# A helical minibinder against a CopG family ribbon-helix-helix protein

The target is a ribbon-helix-helix protein of the CopG family from Atopobiaceae.

Target sequence: MSRDAMPRRLNVRISDGELEALDRASAEMGCSRSQVVRLLIHCLAGGGTRMGAGTVAFDYETSHGIVRNLRSIGTLYNQSVASLNTIAKAARESPGEVTAEDALEVLRVVDAEMTYVADSLGCLREDVARLSDRPAVFLWS

Starting binder sequence: SSEFFRNLREVIEVFLLIAIKTSEGEARKKYKELYEKFLAIVEADDDEALLRLVREVIEAADQ

Here is the predicted structure of the unmutated complex.
């Protein structure tokens, strides 16, 4: 039988120096002592020996989503740049060999990329808003 | 401006000039209208308007 969401208490003896460090973290993060402790426990549970790594996953799912979206934007940008440069070079150097169909195809690729970038930026804005609703977590090395 | 927008201008222009030469009637009138808009956008150095023009050109070509 499980208890309520947070039914357990943790009692530990800590030094004066440890308490001062906890209070400093609490003030810097804008959250309670208990919230700092629970965050540290979640970091341990999520990564084995991640203590002192200098990376903090205040919201691993949201942070991973941001990185994924940025990588996708970069990949699509590089693909459209290559196609655009190829047709533009042909237009300068061999104008009789450029067809309307080839030029239009490149314009379609650019339009599709701009649409994807706009959608991805919308998703990123939503992810940033979600981060602002959660306790701040300091990055330390 | 950046190399991307310079190349984009060149591709839009080559398409519109070919489309004007190879179309007739309403389609040609629309491509001429888009070409005048293109020239105004280039003179204003307005890269955001240039991106919006890309969609207008595609829509005209789909008709």
């Amino acid at each position: 039988m499980s208890r309520d969401a947070m039914p357990r208490r943790l009692n530990v003896r800590i030094s004066d120096g440890e308490l001062e460090a906890l209070d400093r973290a609490s003030a810097e993060m804008g959250c309670s002592r208990s919230q700092v402790v629970r965050l540290l426990i979640h970091c341990l549970a999520g990564g084995g020996t991640r203590m002192g790594a200098g990376t903090v996953a205040f919201d691993y799912e949201t942070s991973h989503g941001i990185v994924r979206n940025l990588r996708s934007i970069g990949t699509l940008y590089n693909q459209s740049v290559a196609s655009l440069n190829t047709i533009a070079k042909a237009a300068r150097e061999s104008p009789g060999e450029v067809t309307a169909e080839d030029a239009l195809e490149v314009l379609r690729v650019v339009d599709a990329e701009m649409t994807y970038v706009a959608d991805s930026l919308g998703c990123l804005r939503e992810d940033v808003a979600r981060l602002s609703d959660r306790p701040a977590v300091f990055l330390w090395s | 401006s950046s190399e991307f927008f310079r190349n984009l201008r060149e591709v839009i222009e080559v398409f519109l000039l070919i489309a004007i030469k190879t179309s007739e009637g309403e389609a040609r009138k629309k491509y001429k209208e888009l070409y005048e808009k293109f020239l105004a956008i280039v003179e204003a150095d307005d890269d955001e308007a240039l991106l919006r023009l890309v969609r207008e050109v595609i829509e005209a070509a789909d008709q």

The site comprises two target helices and the loop between them. It offers nonpolar side chains, including Val81, Leu84, Ala100, Leu107 and Met114, alongside polar Asn85 and charged Arg92, Arg108 and Asp111. The binder meets it with helices 1 and 3. Every residue named below with a number up to 63 is the binder's, and all higher numbers are the target's.

All structures and outcomes here are computer predictions of binding, and none has been measured. Each trial is compared with the parent sequence, the best design so far, and its mutations are carried forward only if it ranks higher.

## Trial 1: isoleucine 12 to tyrosine, aspartate 62 to tyrosine

The binder's Ile12 rests against target Leu107, and Asp62 forms a salt bridge with Arg108. The variant ranks far lower and cannot be placed reliably on the target. Crowding at position 12 or loss of the charge pair could be responsible.

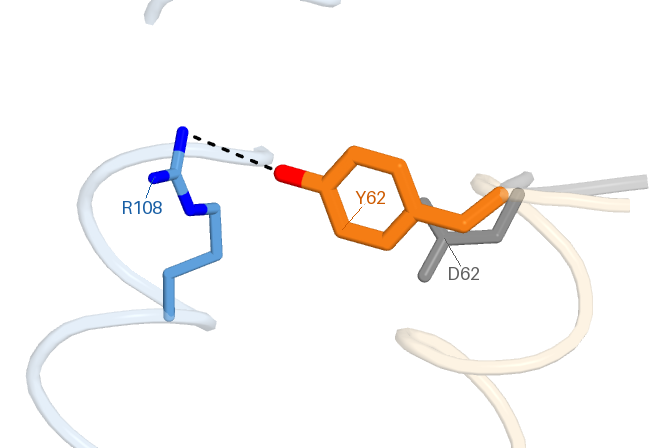
Aspartate 62 to tyrosine beside Arg108, with the old side chain gray, the new one orange and target residues blue. Throughout, dashed lines are the polar contacts of just the one model drawn; only those that persist from model to model count as bonds in the text.

## Trial 2: arginine 6 to lysine, arginine 55 to lysine

Arg6 lies near the like charge of target Arg92, while Arg55 pairs with Asp111 and hydrogen bonds to Thr115. Predicted affinity is essentially unchanged. The lysines reproduce all these relationships, probably because each still carries a positive charge on a flexible chain.

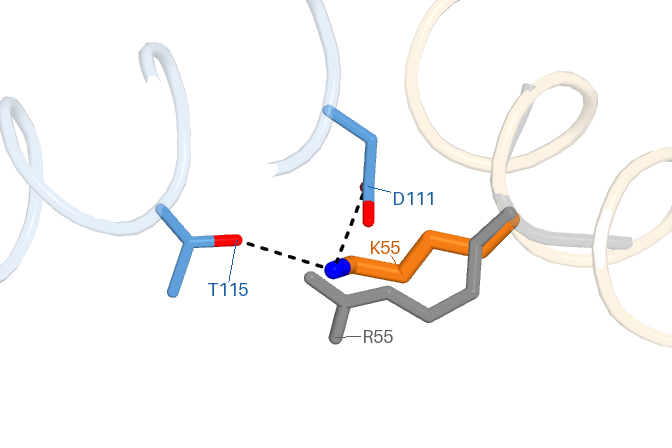
Arginine 55 to lysine, with target Asp111 and Thr115.

## Trial 3: phenylalanine 15 to proline, valine 54 to threonine, isoleucine 58 to phenylalanine

Phe15 covers target Ala100, Ala103 and Leu104. Val54 and Ile58 meet Leu107, and Ile58 also reaches Arg108 and Asp111. The predicted loss is large, and no dependable binding mode emerges. Proline, lacking a backbone amide hydrogen, may break helix 1, though the other mutations could contribute.

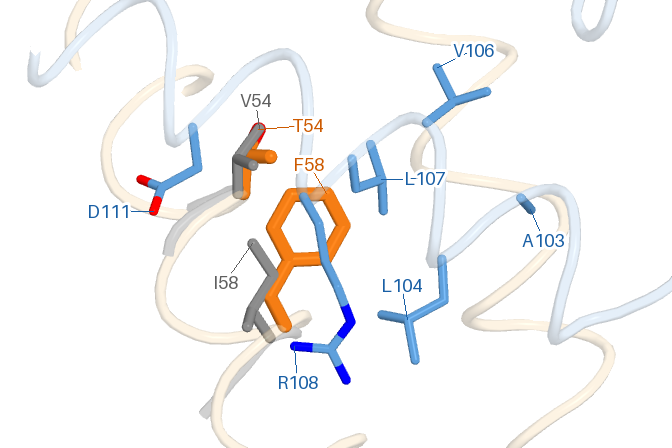
Isoleucine 58 to phenylalanine and valine 54 to threonine, overlaid on the parent's pose near target Leu107, Arg108 and Asp111.

## Trial 4: leucine 51 to alanine, valine 57 to phenylalanine

In helix 3, Leu51 contacts target Met114, and Val57 only grazes Leu107. This pair is predicted to be severely damaging, leaving the binder's position uncertain. Shrinking one side chain while enlarging another may disturb the binder's own packing.

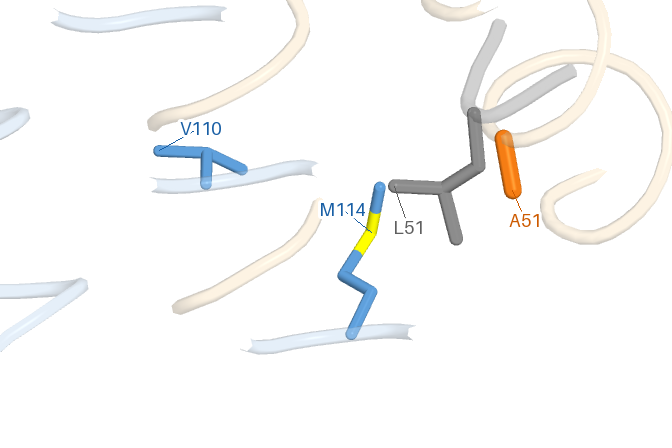
Leucine 51 to alanine, near target Val110 and Met114.

## Trial 5: asparagine 7 to alanine, isoleucine 12 to valine

Asn7 touches target Leu84 and Ala88 and hydrogen bonds to Asn85 and Arg92; Ile12 meets Leu107. Predicted affinity increases, and the variant becomes the parent sequence.

Ala7 retains only Leu84, and Val12 keeps Leu107. Elsewhere, Phe4 gains Val110 and Met114 and Glu3 bonds to Asn85, while Glu10, Val14 and Leu51 lose some packing. The smaller side chains may let helix 1 settle differently, and alanine favors a helix more than asparagine does. Neither mutation can be credited alone.

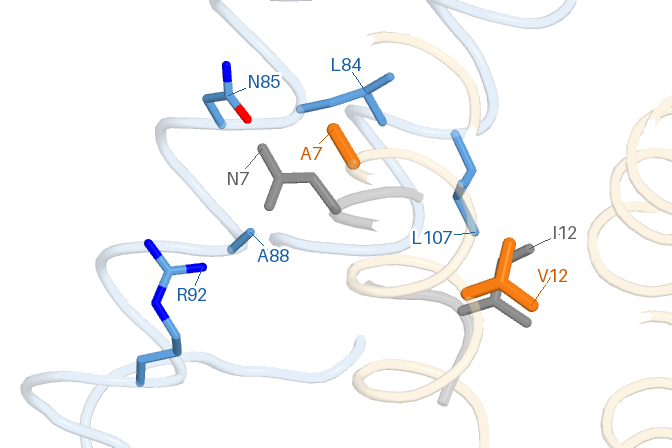
Asparagine 7 to alanine and isoleucine 12 to valine, with target Leu84, Asn85, Ala88, Arg92 and Leu107.

## Trial 6: valine 14 to isoleucine, isoleucine 18 to leucine

Val14 now touches target Ala91, and Ile18 touches Ala100. The variant ranks higher, so both mutations are kept. Ile14 adds Ala88, Leu18 extends to the loop residues Val98 and Thr99, and Phe15 gains Leu107, although Val11 loses Ala103. Together these modest changes of shape seem to fill the space near the loop better.

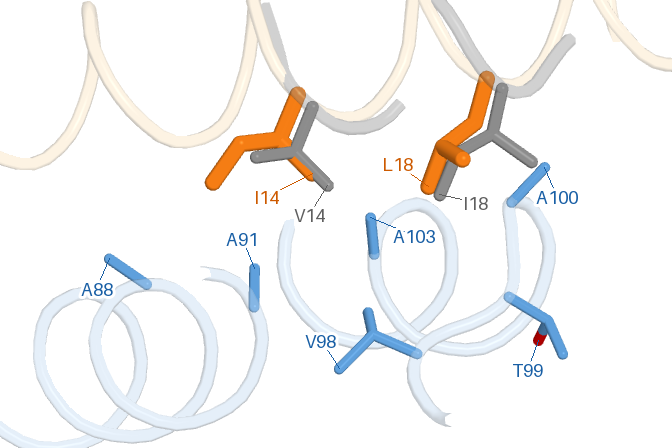
Isoleucine 18 to leucine and valine 14 to isoleucine, facing target Ala88, Ala91, Val98, Thr99 and Ala100.

## Trial 7: phenylalanine 4 to tryptophan, isoleucine 14 to phenylalanine

Phe4 occupies a pocket formed by target Tyr77, Ser80, Val81, Leu84, Val110 and Met114, while Ile14 lies on Ala88 and Ala91. Predicted affinity decreases sharply. Trp4 stays in the pocket and hydrogen bonds to Ser80, and Phe14 trades Ala88 for Val98 and Ala103. Phe15 and Leu18 lose contacts, however, suggesting that the larger rings unsettle the rest of the helix.

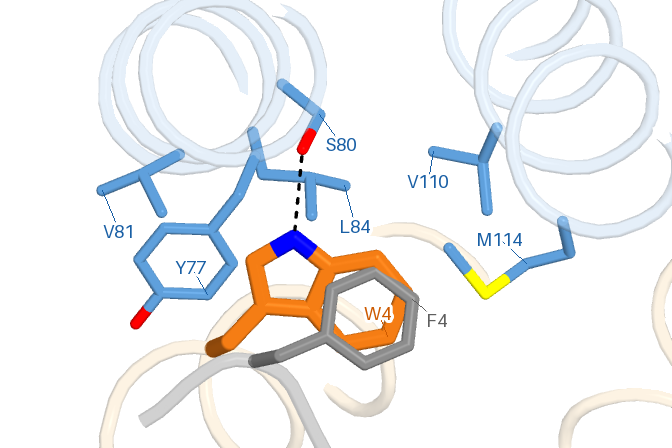
Phenylalanine 4 to tryptophan, among target Tyr77, Ser80, Val81, Leu84, Val110 and Met114.

## Trial 8: alanine 7 to leucine, arginine 55 to tyrosine

Ala7 touches target Leu84, and Arg55 engages Asp111 and Thr115. The result is a predicted loss. Leu7 adds contact with Asn85, but Tyr55 merely brushes Asp111. The missing salt bridge and hydrogen bond are a plausible cause, as is renewed bulk at position 7.

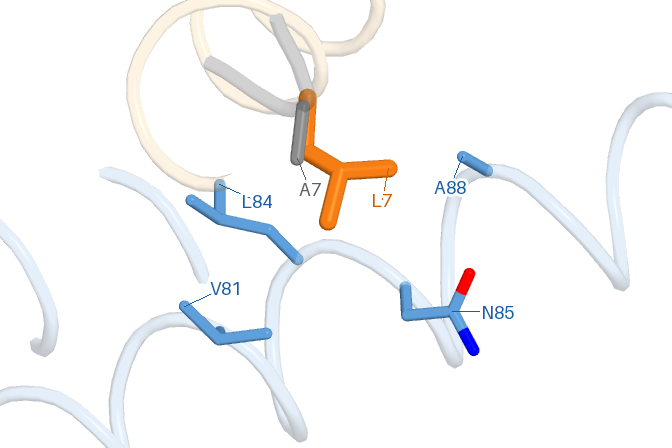
Alanine 7 to leucine, beside target Val81, Leu84, Asn85 and Ala88.

## Trial 9: phenylalanine 4 to tyrosine, alanine 19 to proline

Phe4 fills its pocket, whereas Ala19 scarcely reaches target Ala100. The design ranks far below its parent and has no well-defined placement. Burying a hydroxyl group and putting proline in a helix could each be costly.

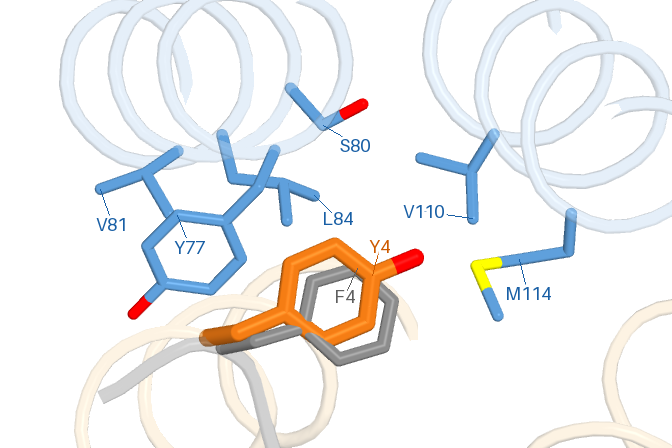
Phenylalanine 4 to tyrosine, with target residues including Ser80, Leu84 and Met114.

## Trial 10: glutamate 3 to methionine, leucine 18 to phenylalanine

Glu3 contacts target Val81 and hydrogen bonds to Asn85; Leu18 lies along Val98, Thr99 and Ala100. A large predicted loss follows, without a trustworthy model of the complex. Methionine gives up the carboxylate, and a rigid ring may fit the loop poorly.

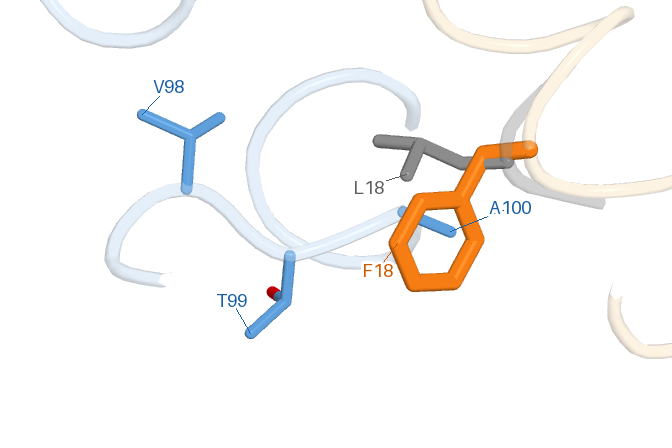
Leucine 18 to phenylalanine, at target Val98, Thr99 and Ala100.

## Trial 11: glutamate 3 to arginine, alanine 19 to glutamate

Glu3 engages target Val81 and Asn85, and Ala19 sits at the fringe of Ala100. The mutations are predicted to be damaging. Glu19 makes fuller contact with Ala100, but Arg3 abandons both partners and only skims Tyr77. The loss at position 3 may outweigh the added packing.

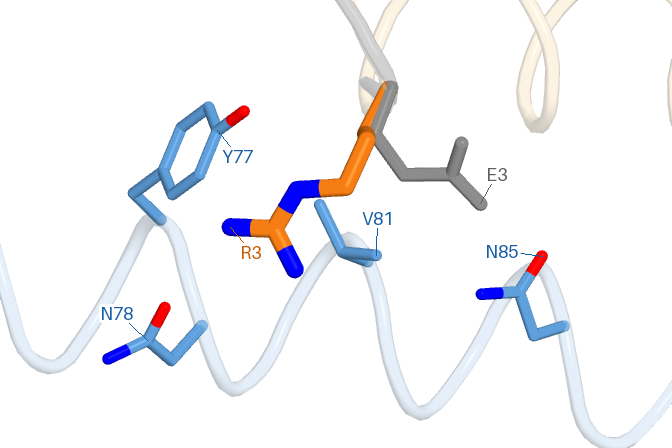
Glutamate 3 to arginine, near target Tyr77, Asn78, Val81 and Asn85.

## Trial 12: phenylalanine 4 to tyrosine, glutamate 10 to valine, alanine 61 to leucine

Phe4 sits in its pocket, Glu10 touches target Ala88 and pairs with Arg92, and Ala61 meets Leu104. Predicted affinity decreases greatly, and the binding mode is unresolved. Tyr4 is shared with trial 9, which casts suspicion on it, but the removed salt bridge or the larger residue 61 could also matter.

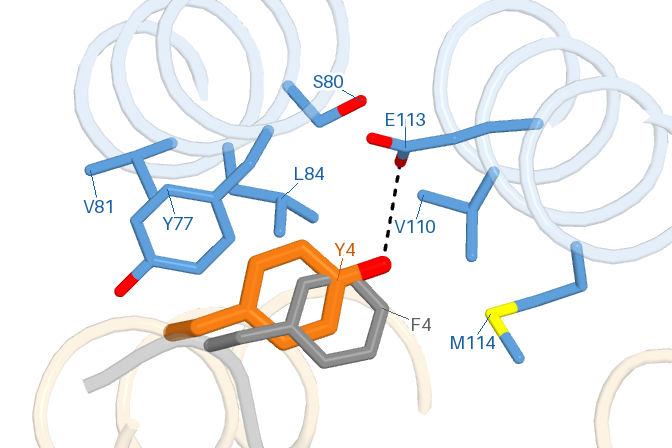
Phenylalanine 4 to tyrosine, with target residues including Tyr77, Val110, Glu113 and Met114.

## Trial 13: valine 11 to isoleucine, isoleucine 14 to valine

Val11 nestles among target Leu84, Ile87 and Leu107, and Ile14 covers Ala88 and Ala91. This variant ranks much lower. Ile11 adds Ala88 and Ala103, yet Val14 makes only glancing contacts and Leu18 loses Val98. Extra bulk at the center may prop the helix away just as position 14 loses reach.

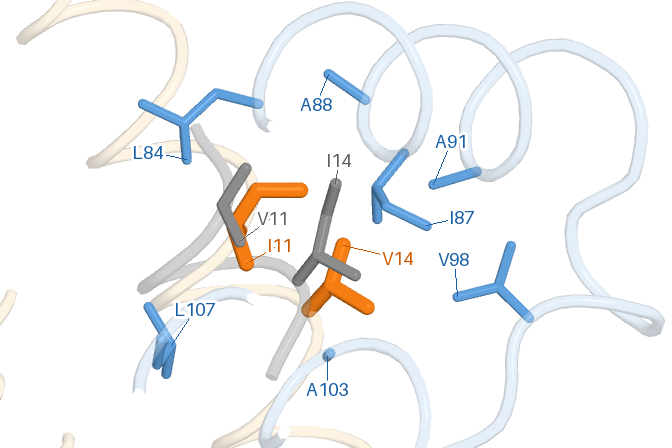
Valine 11 to isoleucine and isoleucine 14 to valine, with target Leu84, Ile87, Ala88, Ala91 and Leu107.

## Trial 14: arginine 9 to alanine, threonine 22 to glutamate, aspartate 47 to threonine

Arg9 and Asp47 have no persistent partner on the target, and Thr22 only grazes Ala100. The combination is predicted to be advantageous and becomes the parent sequence.

The new residues are equally remote. Elsewhere, Val11 gains Ala103, Leu51 gains Met114 and Val54 gains Leu107, while Arg6 loses a hydrogen bond to Asn85 and Leu18 loses Val98. Direct contacts do not explain the result; an effect on the binder's fold or charge is possible.

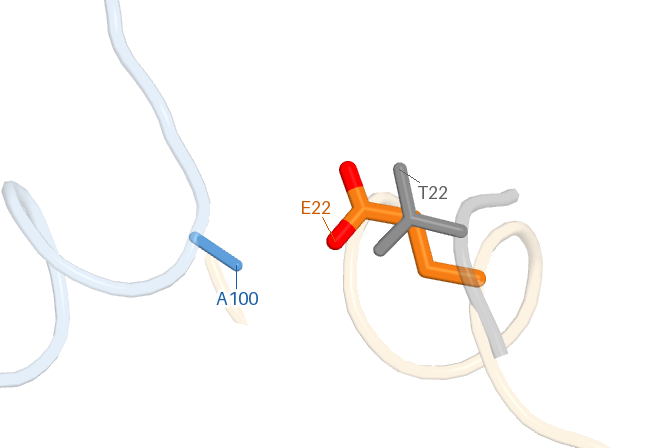
Threonine 22 to glutamate, near target Ala100.

## Trial 15: phenylalanine 15 to alanine, glutamate 22 to serine, arginine 55 to lysine

Phe15 spans target Ala100, Ala103, Leu104 and Leu107, Glu22 brushes Ala100, and Arg55 engages Asp111 and Thr115. The changes are predicted to be tolerated, with no clear gain. Lys55 keeps both polar bonds, Ser22 remains peripheral, and Ala15 hardly reaches the target. The ring may matter less than its contacts suggest, or Leu18 may compensate by regaining Val98.

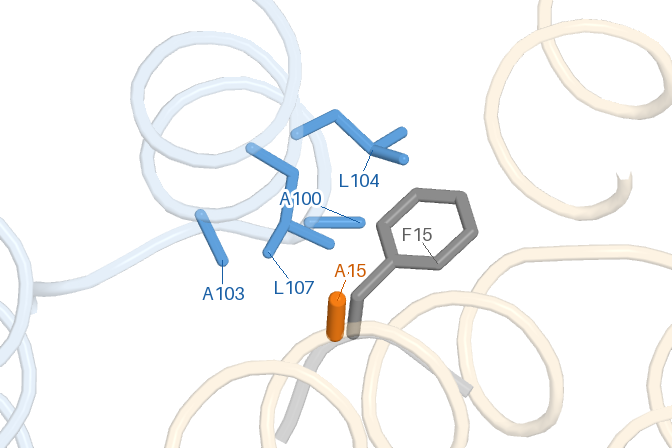
Phenylalanine 15 to alanine, over target Ala100, Ala103, Leu104 and Leu107.

## Trial 16: phenylalanine 4 to proline, isoleucine 58 to glutamate

Phe4 bridges both target helices, and Ile58 lies against Arg108 and Asp111. The predicted loss is severe. Pro4 reaches only Tyr77 and Val81, while Glu58 keeps its neighbors but brings negative charge close to Asp111. A vacated pocket and charge repulsion are both likely penalties.

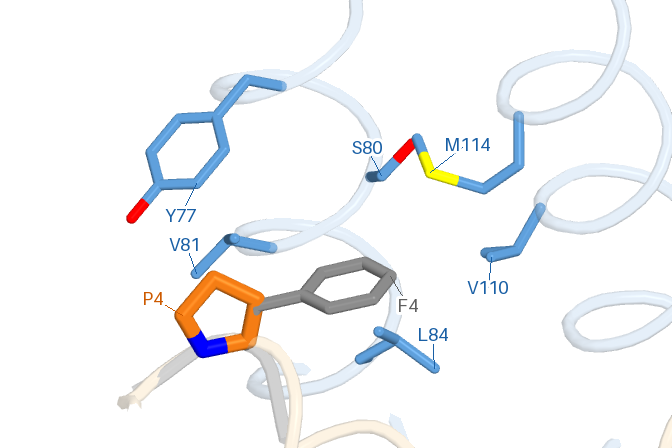
Phenylalanine 4 to proline, with target Tyr77, Val81, Leu84, Val110 and Met114.

## Trial 17: glutamate 3 to leucine, leucine 8 to threonine, glutamate 10 to tyrosine

Glu3 hydrogen bonds to target Asn85, Leu8 contacts Leu84, and Glu10 pairs with Arg92. The design ranks far lower. Leu3 touches Val81 and Tyr10 touches Ala88 and Arg92, but both polar bonds are gone, and Thr8 nearly loses Leu84. Packing may be a poor substitute for those bonds, although threonine could share the blame.

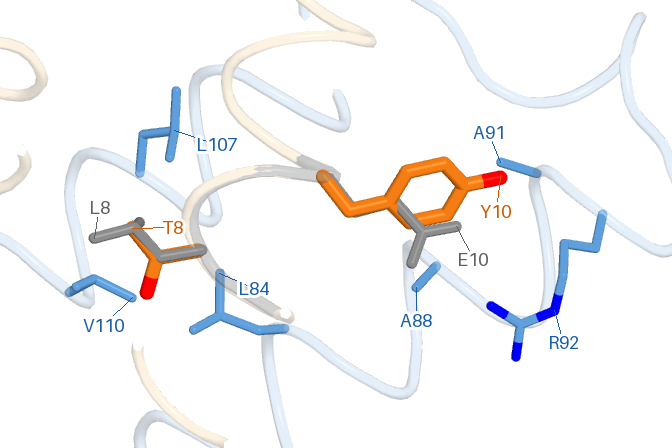
Glutamate 10 to tyrosine and leucine 8 to threonine, near target Leu84, Ala88 and Arg92.

## Trial 18: leucine 8 to tyrosine, phenylalanine 15 to tyrosine

Leu8 touches target Leu84, and Phe15 covers Ala100, Ala103, Leu104 and Leu107. Predicted affinity holds about level. Tyr8 adds Leu107 and Val110, and Tyr15 preserves the ring's contacts. Both positions appear to have room, though packing lost by Val11 and Val54 may offset the additions.

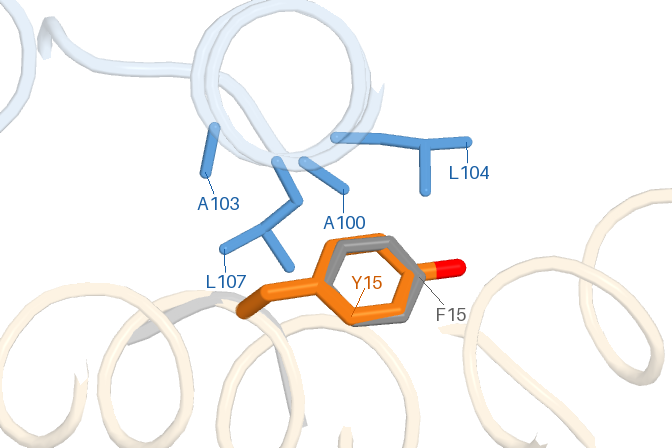
Phenylalanine 15 to tyrosine, against target Ala100, Ala103, Leu104 and Leu107.

## The resulting design

The best design is that of trial 14, carrying Ala7, Ala9, Val12, Ile14, Leu18, Glu22 and Thr47. It ranks far higher than the starting binder, and its interface is predicted with confidence.

Final binder sequence: SSEFFRALAEVVEIFLLLAIKESEGEARKKYKELYEKFLAIVEADDTEALLRLVREVIEAADQ

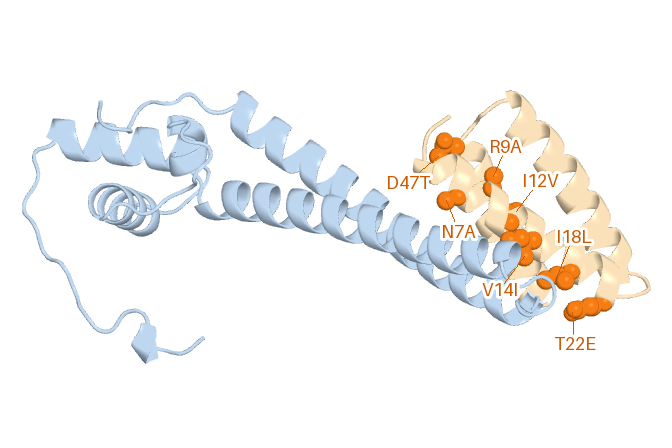
The final complex, with the target pale blue, the binder pale orange and side chains that differ from the start as orange spheres.

## What the target wants from a binder

The predictions favor a closely fitted nonpolar face on helix 1, although every trial combines mutations, so preferences at single positions are inferred. Phenylalanine at position 4 suits the pocket between the target helices; all variants with tryptophan, tyrosine or proline there rank far lower. Small side chains are favored in the middle, with Ala7, Val11 and Val12 over target Leu84 and Leu107, followed by medium aliphatic ones, Ile14 and Leu18, toward the loop. Position 15 is more permissive, accepting alanine or tyrosine, and position 8 accepts tyrosine.

On helix 3, the favored design keeps nonpolar Leu51, Val54 and Ile58. Its polar residues complement the target's: Glu3 with Asn85, Glu10 with Arg92, Asp62 with Arg108, and arginine or lysine at position 55 with Asp111.

The predictions disfavor variants that remove these pairings, put proline in helix 1 or add bulk at positions 7, 11 and 12. A longer list of contacts is not enough in itself, and residues outside the interface also deserve attention.